# Fitting a minibinder to the charged loops of a sulfurtransferase

How do you grip a surface made mostly of loops, where arginines and glutamates lie among small nonpolar patches? Every charge a binder covers gives up some water and needs compensation. That is the problem posed by our target, a rhodanese-related sulfurtransferase from Actinomycetes. Every structure and binding effect here is computed, and none is measured in a laboratory.

Here is the target: MSYAGDLAPATAWDHIAAGAVLVDVRTEGEWTHIGVPDTSALNTEPVFIQWNLANGSNNPQFLAELLQAVPTEKSLVVLCRSGARSIAAATAATAAGYTAYNVLEGFEGEPDRYGDRVVNGWKNRKLPWR

And here is our starting 68-residue minibinder: MVINAENKKGDTAQLKIDDGLIDLYLKDKNGKKQDYSELEDQEGALEILVKKMIEFLNAPIVKIEIFQ

Computed backbone of the complex, before any changes:
Amino acid sequence: MSYAGDLAPATAWDHIAAGAVLVDVRTEGEWTHIGVPDTSALNTEPVFIQWNLANGSNNPQFLAELLQAVPTEKSLVVLCRSGARSIAAATAATAAGYTAYNVLEGFEGEPDRYGDRVVNGWKNRKLPWR
Amino acid sequence: MVINAENKKGDTAQLKIDDGLIDLYLKDKNGKKQDYSELEDQEGALEILVKKMIEFLNAPIVKIEIFQ
């Protein structure tokens, strides 16, 4: 099995409330300019580890950073911007021994023709963010 | 500014430059997607993303749209 499965954003929230760790695998630029999930209402904080570096190349330290930040017995809920990078990251985490889920739609969903991300994703589903 | 391009195979790319970011969204004819974002002022960011777009589209272009 390549990863544990896909979760809608609201279901991902329920998994985090039950003890799973949210792992945001977007870039630092995305965290800074777009915003981040806010899980403070669940008394936990997301773990932020880039899947790709700024220049678009894969982060060779992804698994090492993940293993350092999260024990392998914790379930992961992996999130990116629209759901593509988070599948790759969840797959890598699963190969390392985690139970890892992908968040469908990601943080902002897919852009429309005009570049606006206004339909789906964590933000548009009204989950907390800052 | 937003540039949308589609090749003869049905692959699409969107390059967006806005709010200090350069975004590149790629979708092949089967719906498989890639989503990149770089800081606009990071050295070489636009060149890197434009190169990725060109390499991805690798077939004759049949449609281009540009929005300001």

We compare each mutant with the working design, the best so far. Mutations are always in the binder, and the contact partners I name belong to the target.

## The sheet facing the target's arginines

We begin with aspartate 35 to tryptophan. On strand 4, the aspartate lies against Arg81, hydrogen-bonds to Ser82 and Arg85, and forms a salt bridge with Arg117. Honestly, this mutant looks like a big step backward in the prediction. No reliable docked arrangement emerges, probably because a bulky, uncharged ring suits this polar spot poorly.

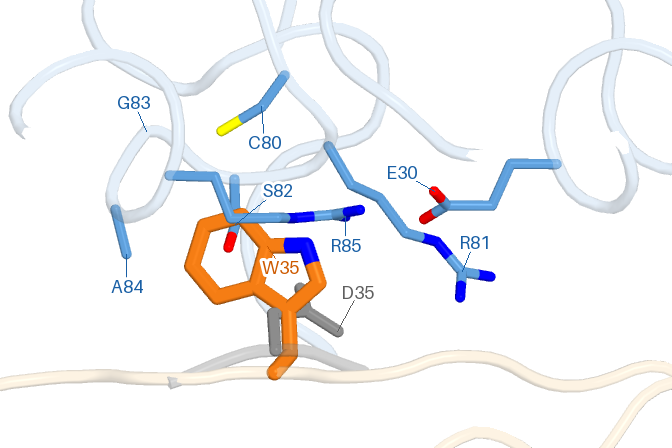
Aspartate 35 to tryptophan, overlaid on the earlier pose near target Arg81, Ser82 and Arg85, with the old side chain gray, the new orange and the target blue. Here and below, any dashes link polar atoms that lie close in one sampled model; the text counts only contacts that most of the models share.

Next come leucine 21 to phenylalanine, aspartate 23 to glutamate and glutamate 65 to aspartate. On strand 3, the leucine touches His33 and Ile34 while the aspartate pairs with Arg81; on strand 5, the glutamate pairs with Arg113. So, this mutant versus the working design: predicted binding is far weaker. Its placement is uncertain, and we can't single out a culprit.

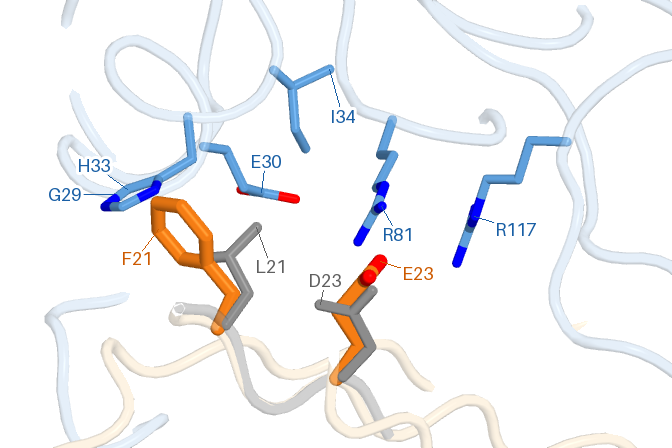
Leucine 21 to phenylalanine and aspartate 23 to glutamate, overlaid on the earlier pose near target His33, Ile34 and Arg81.

Now take aspartate 35 to glutamate, back beside Ser82 and Arg117. All told, this mutant is predicted to bind more strongly, and it becomes the working design. Glutamate keeps the bonds to both residues, and its extra methylene may let the charge reach them more comfortably.

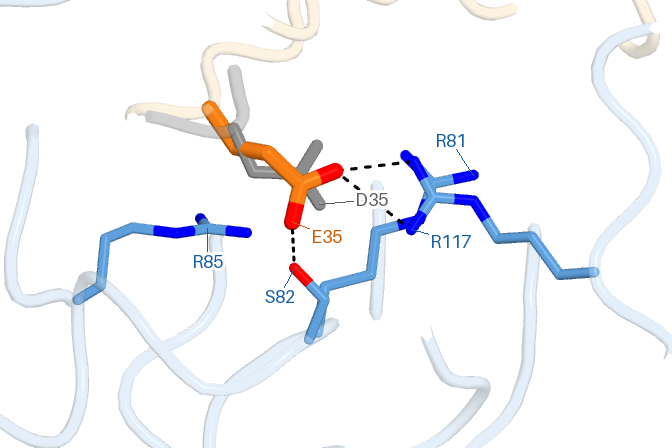
Aspartate 35 to glutamate, with target Arg81, Ser82, Arg85 and Arg117.

Two residues along, we change serine 37 to histidine. The serine rests against Glu30. Carrying histidine, the binder is expected to be far weaker than the working design. It finds no convincing position on the target, which suggests there is little room for a ring.

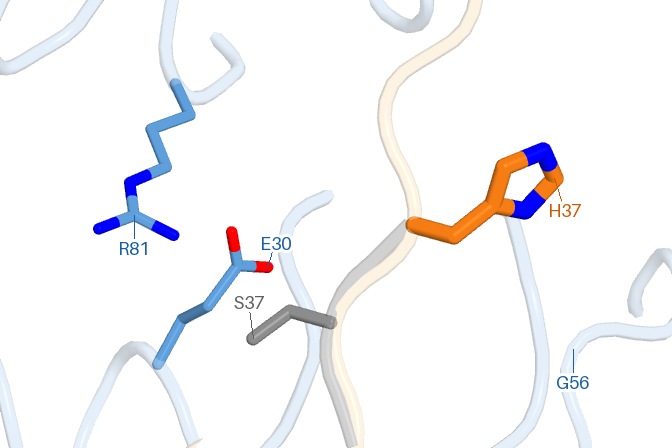
Serine 37 to histidine, overlaid on the earlier pose near target Glu30, Gly56 and Arg81.

## Strand 1, strand 4 and the adjoining loops

Consider valine 2 to asparagine with leucine 39 to asparagine. The valine, on strand 1, touches Tyr114; the leucine, on strand 4, touches Gly29. Honestly, the prediction looks like a wash, and we keep neither. The binder's Asn2 still meets Tyr114 and adds a hydrogen bond to the Arg113 backbone, but its Gln14 loses one there, and its Asn39 only grazes the target. Gains and losses may cancel.

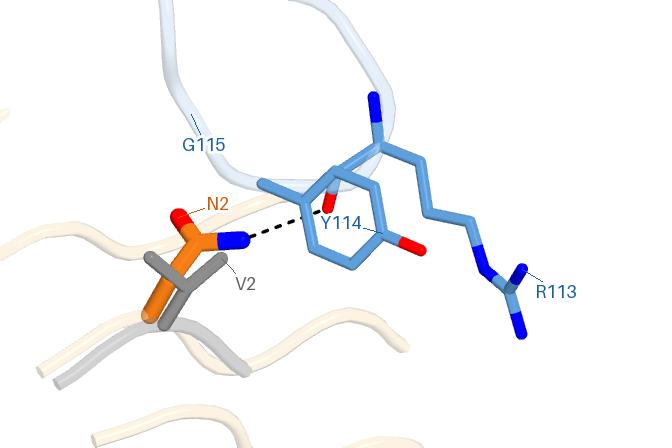
Valine 2 to asparagine, with target Arg113, Tyr114 and Gly115.

Now we combine glutamate 38 to isoleucine, leucine 39 to proline and glutamine 42 to glutamate. The old glutamate touches Ala54 and Asn55 and hydrogen-bonds to the Gly56 backbone. The leucine meets Gly29, and the glutamine, in a loop, just brushes Ala54. So, this mutant versus the working design: modelled binding is far tighter, and all three mutations carry forward.

Isoleucine sits against Asn55 and Gly56, both proline and the new glutamate against Ala54, and the binder's Leu21 gains contact with Glu30. A snugger fit around this target loop plausibly helps, though no single mutation can claim the credit.

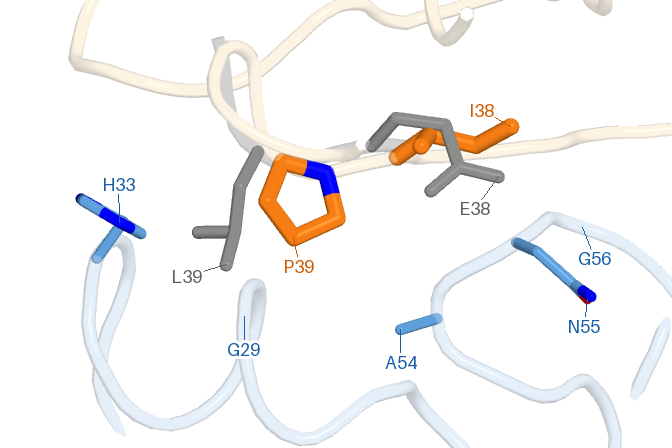
Glutamate 38 to isoleucine and leucine 39 to proline, with target Gly29, Ala54, Asn55 and Gly56.

What about serine 37 to threonine, at the contact with Glu30? All told, the mutant is computed to bind more weakly. Threonine adds a hydrogen bond to Arg81, but the binder's Leu21 leaves Glu30 and its Lys33 loses a bond to Ser82. The extra methyl may nudge the sheet out of place.

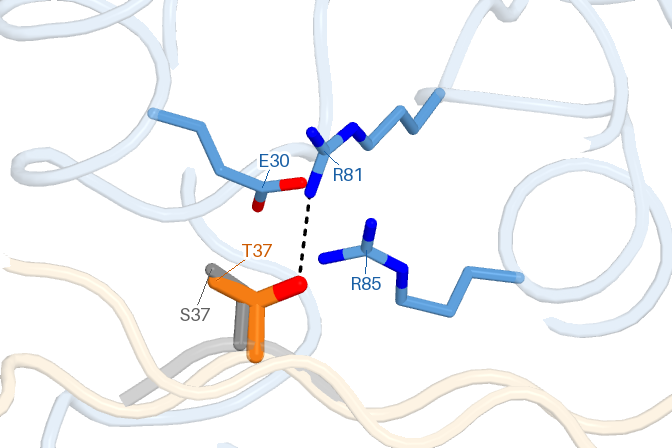
Serine 37 to threonine, with target Glu30, Arg81 and Arg85.

Asparagine 30 to aspartate changes a loop residue with no lasting target contact. Carrying it, the binder is predicted to be about as strong as the working design, which stays. The aspartate finds no partner either, presumably why little changes.

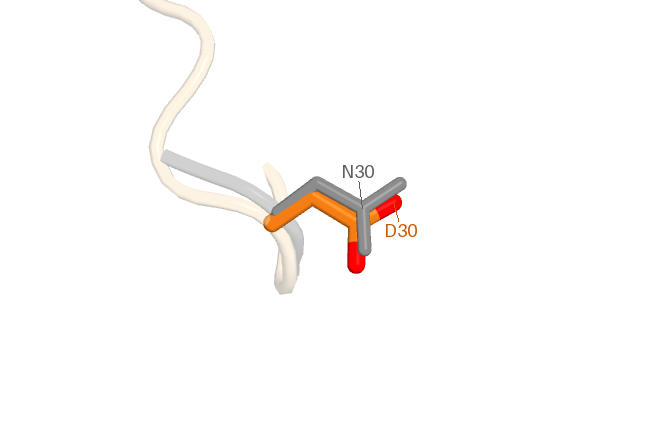
Asparagine 30 to aspartate, with no target residue near enough to draw.

Next is lysine 33 to alanine, on strand 4. The lysine pairs with Glu110, touches Ala84 and hydrogen-bonds to the Ser82 backbone. Honestly, this looks like a computed tie, so the lysine stays. Alanine merely skims Ala84, and a few packing contacts elsewhere lapse. Perhaps the lysine's bonds only just repay the cost of immobilizing and dehydrating it.

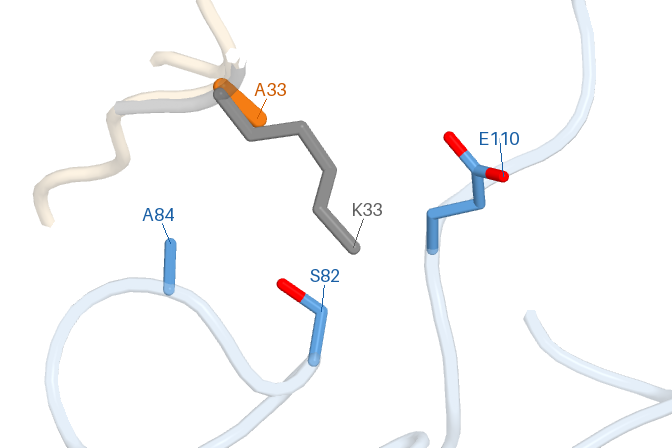
Lysine 33 to alanine, with target Ser82, Ala84 and Glu110.

## The loop beside target His33 and the wider binding face

Here we make lysine 16 to tyrosine, aspartate 19 to histidine and glutamate 35 to glutamine. The lysine, on strand 2, bonds to the Gly115 backbone; the aspartate's backbone bonds to His33; the glutamate engages Arg81, Ser82 and Arg117. So, this mutant versus the working design: predicted binding is much weaker. Histidine keeps the backbone bond, and tyrosine and glutamine both hydrogen-bond to Arg117, but the salt bridge there is gone. That lost charge is a reasonable suspect, though it isn't tested alone.

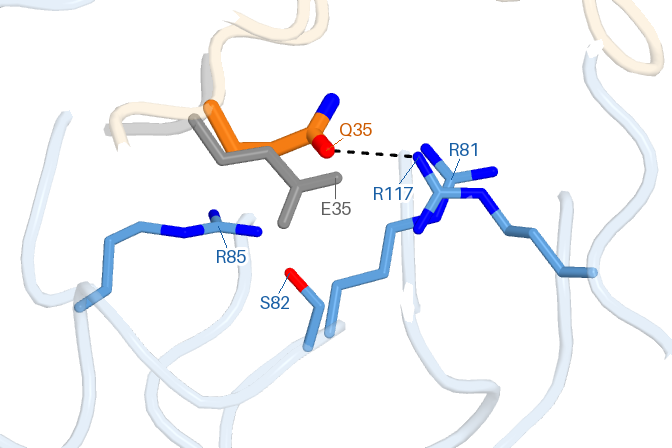
Glutamate 35 to glutamine, with target Arg81, Ser82, Arg85 and Arg117.

Then come glycine 20 to leucine, lysine 27 to alanine and isoleucine 38 to tryptophan. The loop glycine scarcely reaches His33, the strand 3 lysine pairs with Glu110, and the isoleucine covers Asn55 and Gly56. All told, the mutant is predicted to bind more weakly. Leucine settles against His33, alanine loses the salt bridge, and tryptophan shifts to Ala54 and Asn55. The missing charge or the added bulk could be responsible.

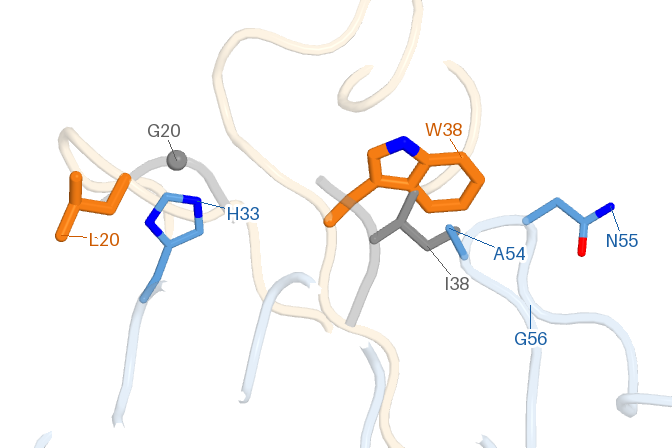
Isoleucine 38 to tryptophan and glycine 20 to leucine, with target His33, Ala54, Asn55 and Gly56.

Isoleucine 54 to phenylalanine alters a helix residue with no regular partner on the target. Carrying it, the binder is expected to bind much as before, and we leave it behind. The ring makes no lasting target contact either, which probably explains that.

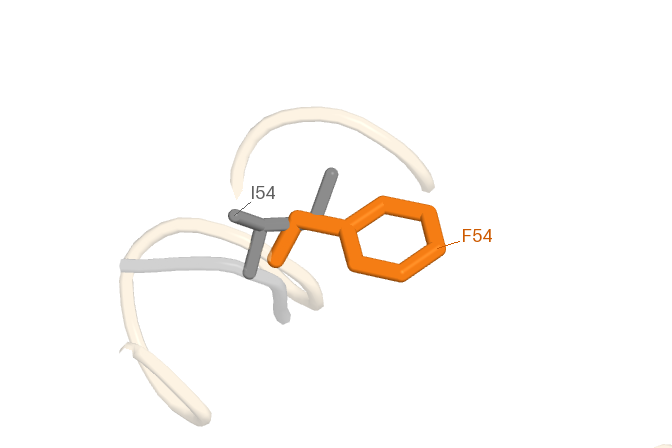
Isoleucine 54 to phenylalanine, with no target residue near enough to draw.

Now take glycine 20 to tyrosine, serine 37 to threonine and phenylalanine 67 to isoleucine. The glycine grazes His33, the serine meets Glu30, and the strand 5 phenylalanine lies on Arg113 and Tyr114. Honestly, the prediction looks like a wash, and the working design stands. Tyrosine leans on His33, threonine bonds to Glu30 and Arg81, and isoleucine keeps both partners. Since threonine alone is unfavorable, another mutation here may be compensating.

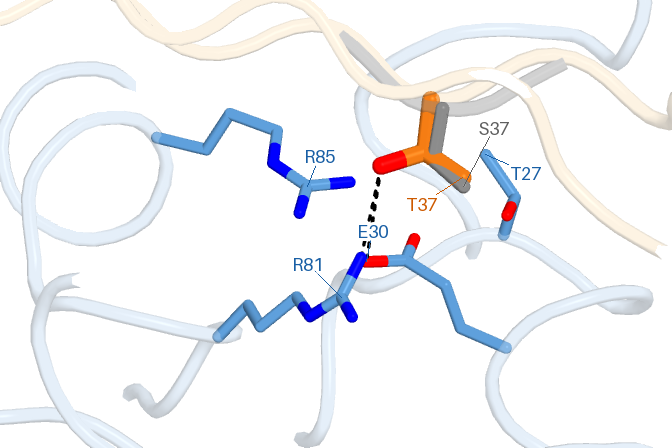
Serine 37 to threonine, with target Thr27, Glu30, Arg81 and Arg85.

We next pair leucine 21 to phenylalanine with proline 39 to aspartate. The leucine nestles against Gly29, Glu30, His33 and Ile34 on a target helix, and the proline against Ala54. So, this mutant versus the working design: computed binding is far weaker. Phenylalanine misses Ile34, and both the aspartate and the binder's Glu42 lose Ala54. Poorer packing at either patch could account for it.

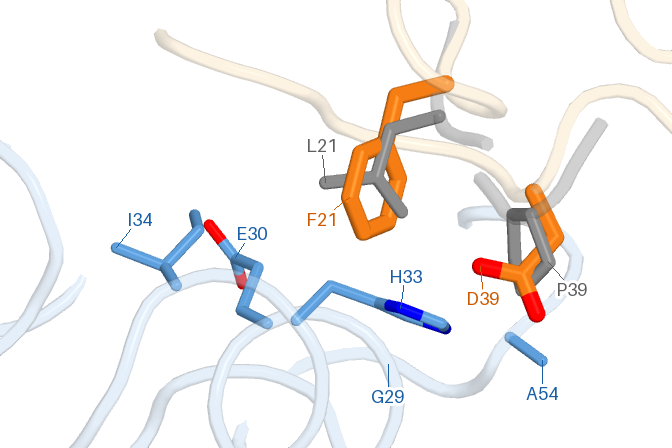
Leucine 21 to phenylalanine and proline 39 to aspartate, with target Gly29, His33, Ile34 and Ala54.

## Strand 2 and the target's Pro111 loop

Glutamine 14 to asparagine comes with serine 37 to threonine. The glutamine touches Pro111 and hydrogen-bonds to the Asp112 backbone; the serine touches Glu30. All told, the mutant is predicted to bind far more weakly. Those contacts survive, and threonine adds a bond to Glu30, but the binder's Lys63 now sits near Arg113, where like charges may repel.

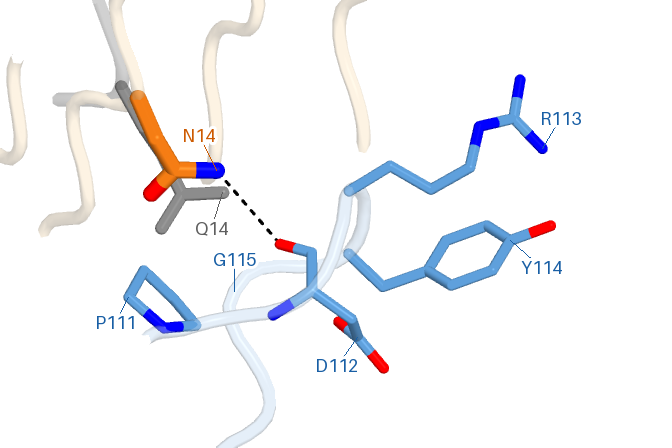
Glutamine 14 to asparagine in the double mutant, with target Pro111, Asp112 and Arg113.

Now we try glutamine 14 to asparagine alone, at that same contact with Pro111 and Asp112. Carrying it, the binder is expected to be weaker, though the drop is smaller than with threonine alongside. The shorter amide keeps both partners, so the contacts don't explain the loss.

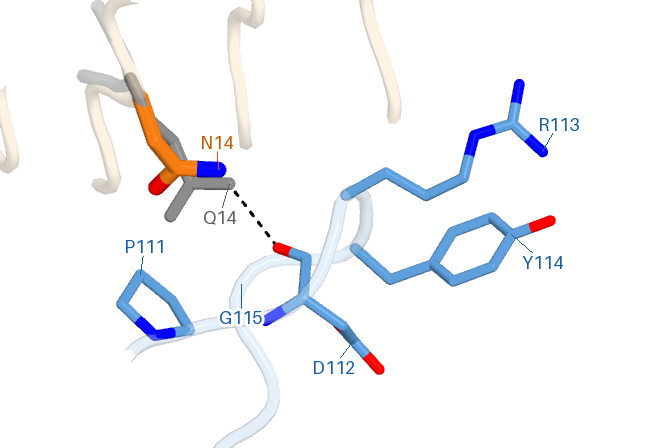
Glutamine 14 to asparagine alone, with target Pro111, Asp112 and Arg113.

Glutamine 14 to tyrosine replaces the same amide with a ring. Honestly, the prediction looks like a large step backward. Tyrosine keeps Pro111 but bonds to the backbone of Gly115 instead of Asp112. The binder's Lys16 and Phe67 lose some packing, and its Lys63 again approaches Arg113. With shorter and bulkier residues both faring worse, glutamine's size seems to matter.

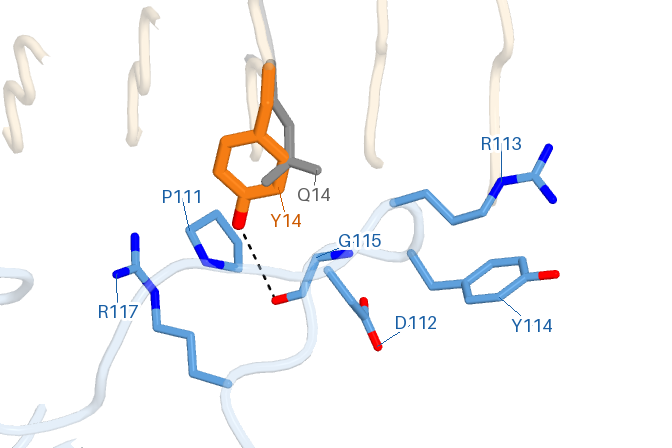
Glutamine 14 to tyrosine, with target Pro111, Asp112, Arg113 and Gly115.

## Across from target His33 and Ala84

Take glycine 20 to tyrosine with lysine 33 to alanine. The glycine hardly reaches His33, while the lysine engages Ser82, Ala84 and Glu110. So, this mutant versus the working design: predicted binding is tighter, and we keep both mutations. Tyrosine rests against His33, and alanine only brushes Ala84. Because alanine alone is neutral, the gain probably comes from the ring against the histidine, although the two mutations may depend on each other.

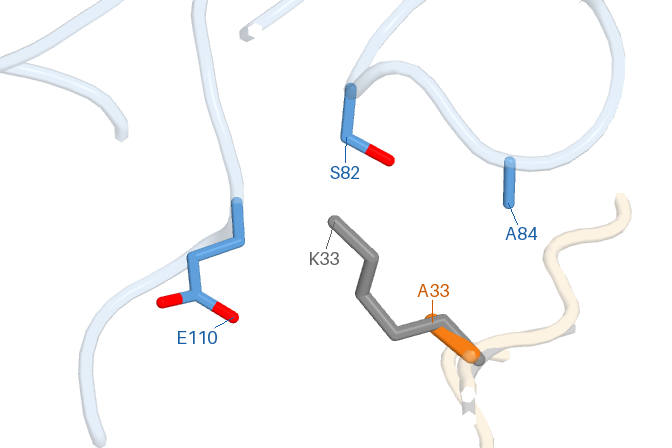
Lysine 33 to alanine in the double mutant, with target Ser82, Ala84 and Glu110.

## The whole interface

That mutant is the best overall. It carries Tyr20, Ala33, Glu35, Ile38, Pro39 and Glu42, and is predicted to bind far better than the start, with a confidently modelled interface.

Here is its sequence: MVINAENKKGDTAQLKIDDYLIDLYLKDKNGKAQEYSIPEDEEGALEILVKKMIEFLNAPIVKIEIFQ

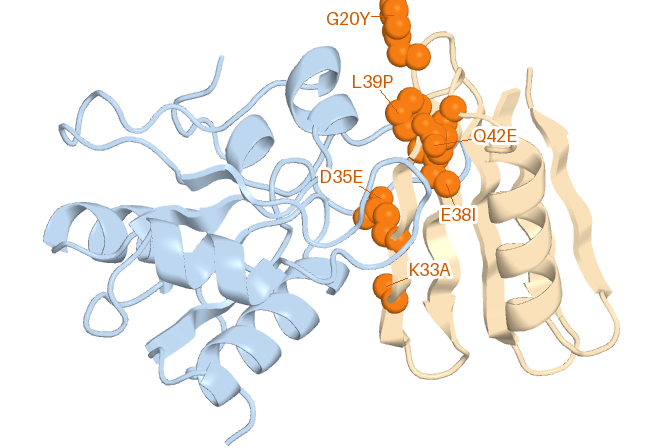
The final complex, with the target pale blue, the binder pale orange and side chains that differ from the start as orange spheres.

What does this target want? The predictions favor glutamate at binder position 35, facing Ser82 and Arg117, glutamine at 14 against the Pro111 loop, and a small serine at 37. They favor packing from the binder's Tyr20 and Leu21 around target His33, and from its Ile38, Pro39 and Glu42, as a set, along target Ala54 to Gly56. The binder also retains complementary charges: Asp23 for target Arg81, Lys27 for target Glu110 and Glu65 for target Arg113, though none is tested alone. Its lysine at 33 appears dispensable.

The predictions argue against rings at 14, 35 and 37, and against even the modest swaps to asparagine at 14 or threonine at 37. Phenylalanine at 21, glutamine at 35, tryptophan at 38 and aspartate at 39 are suspect, but only from combined mutants. On this surface, an extra hydrogen bond seems to count for less than a side chain that fits.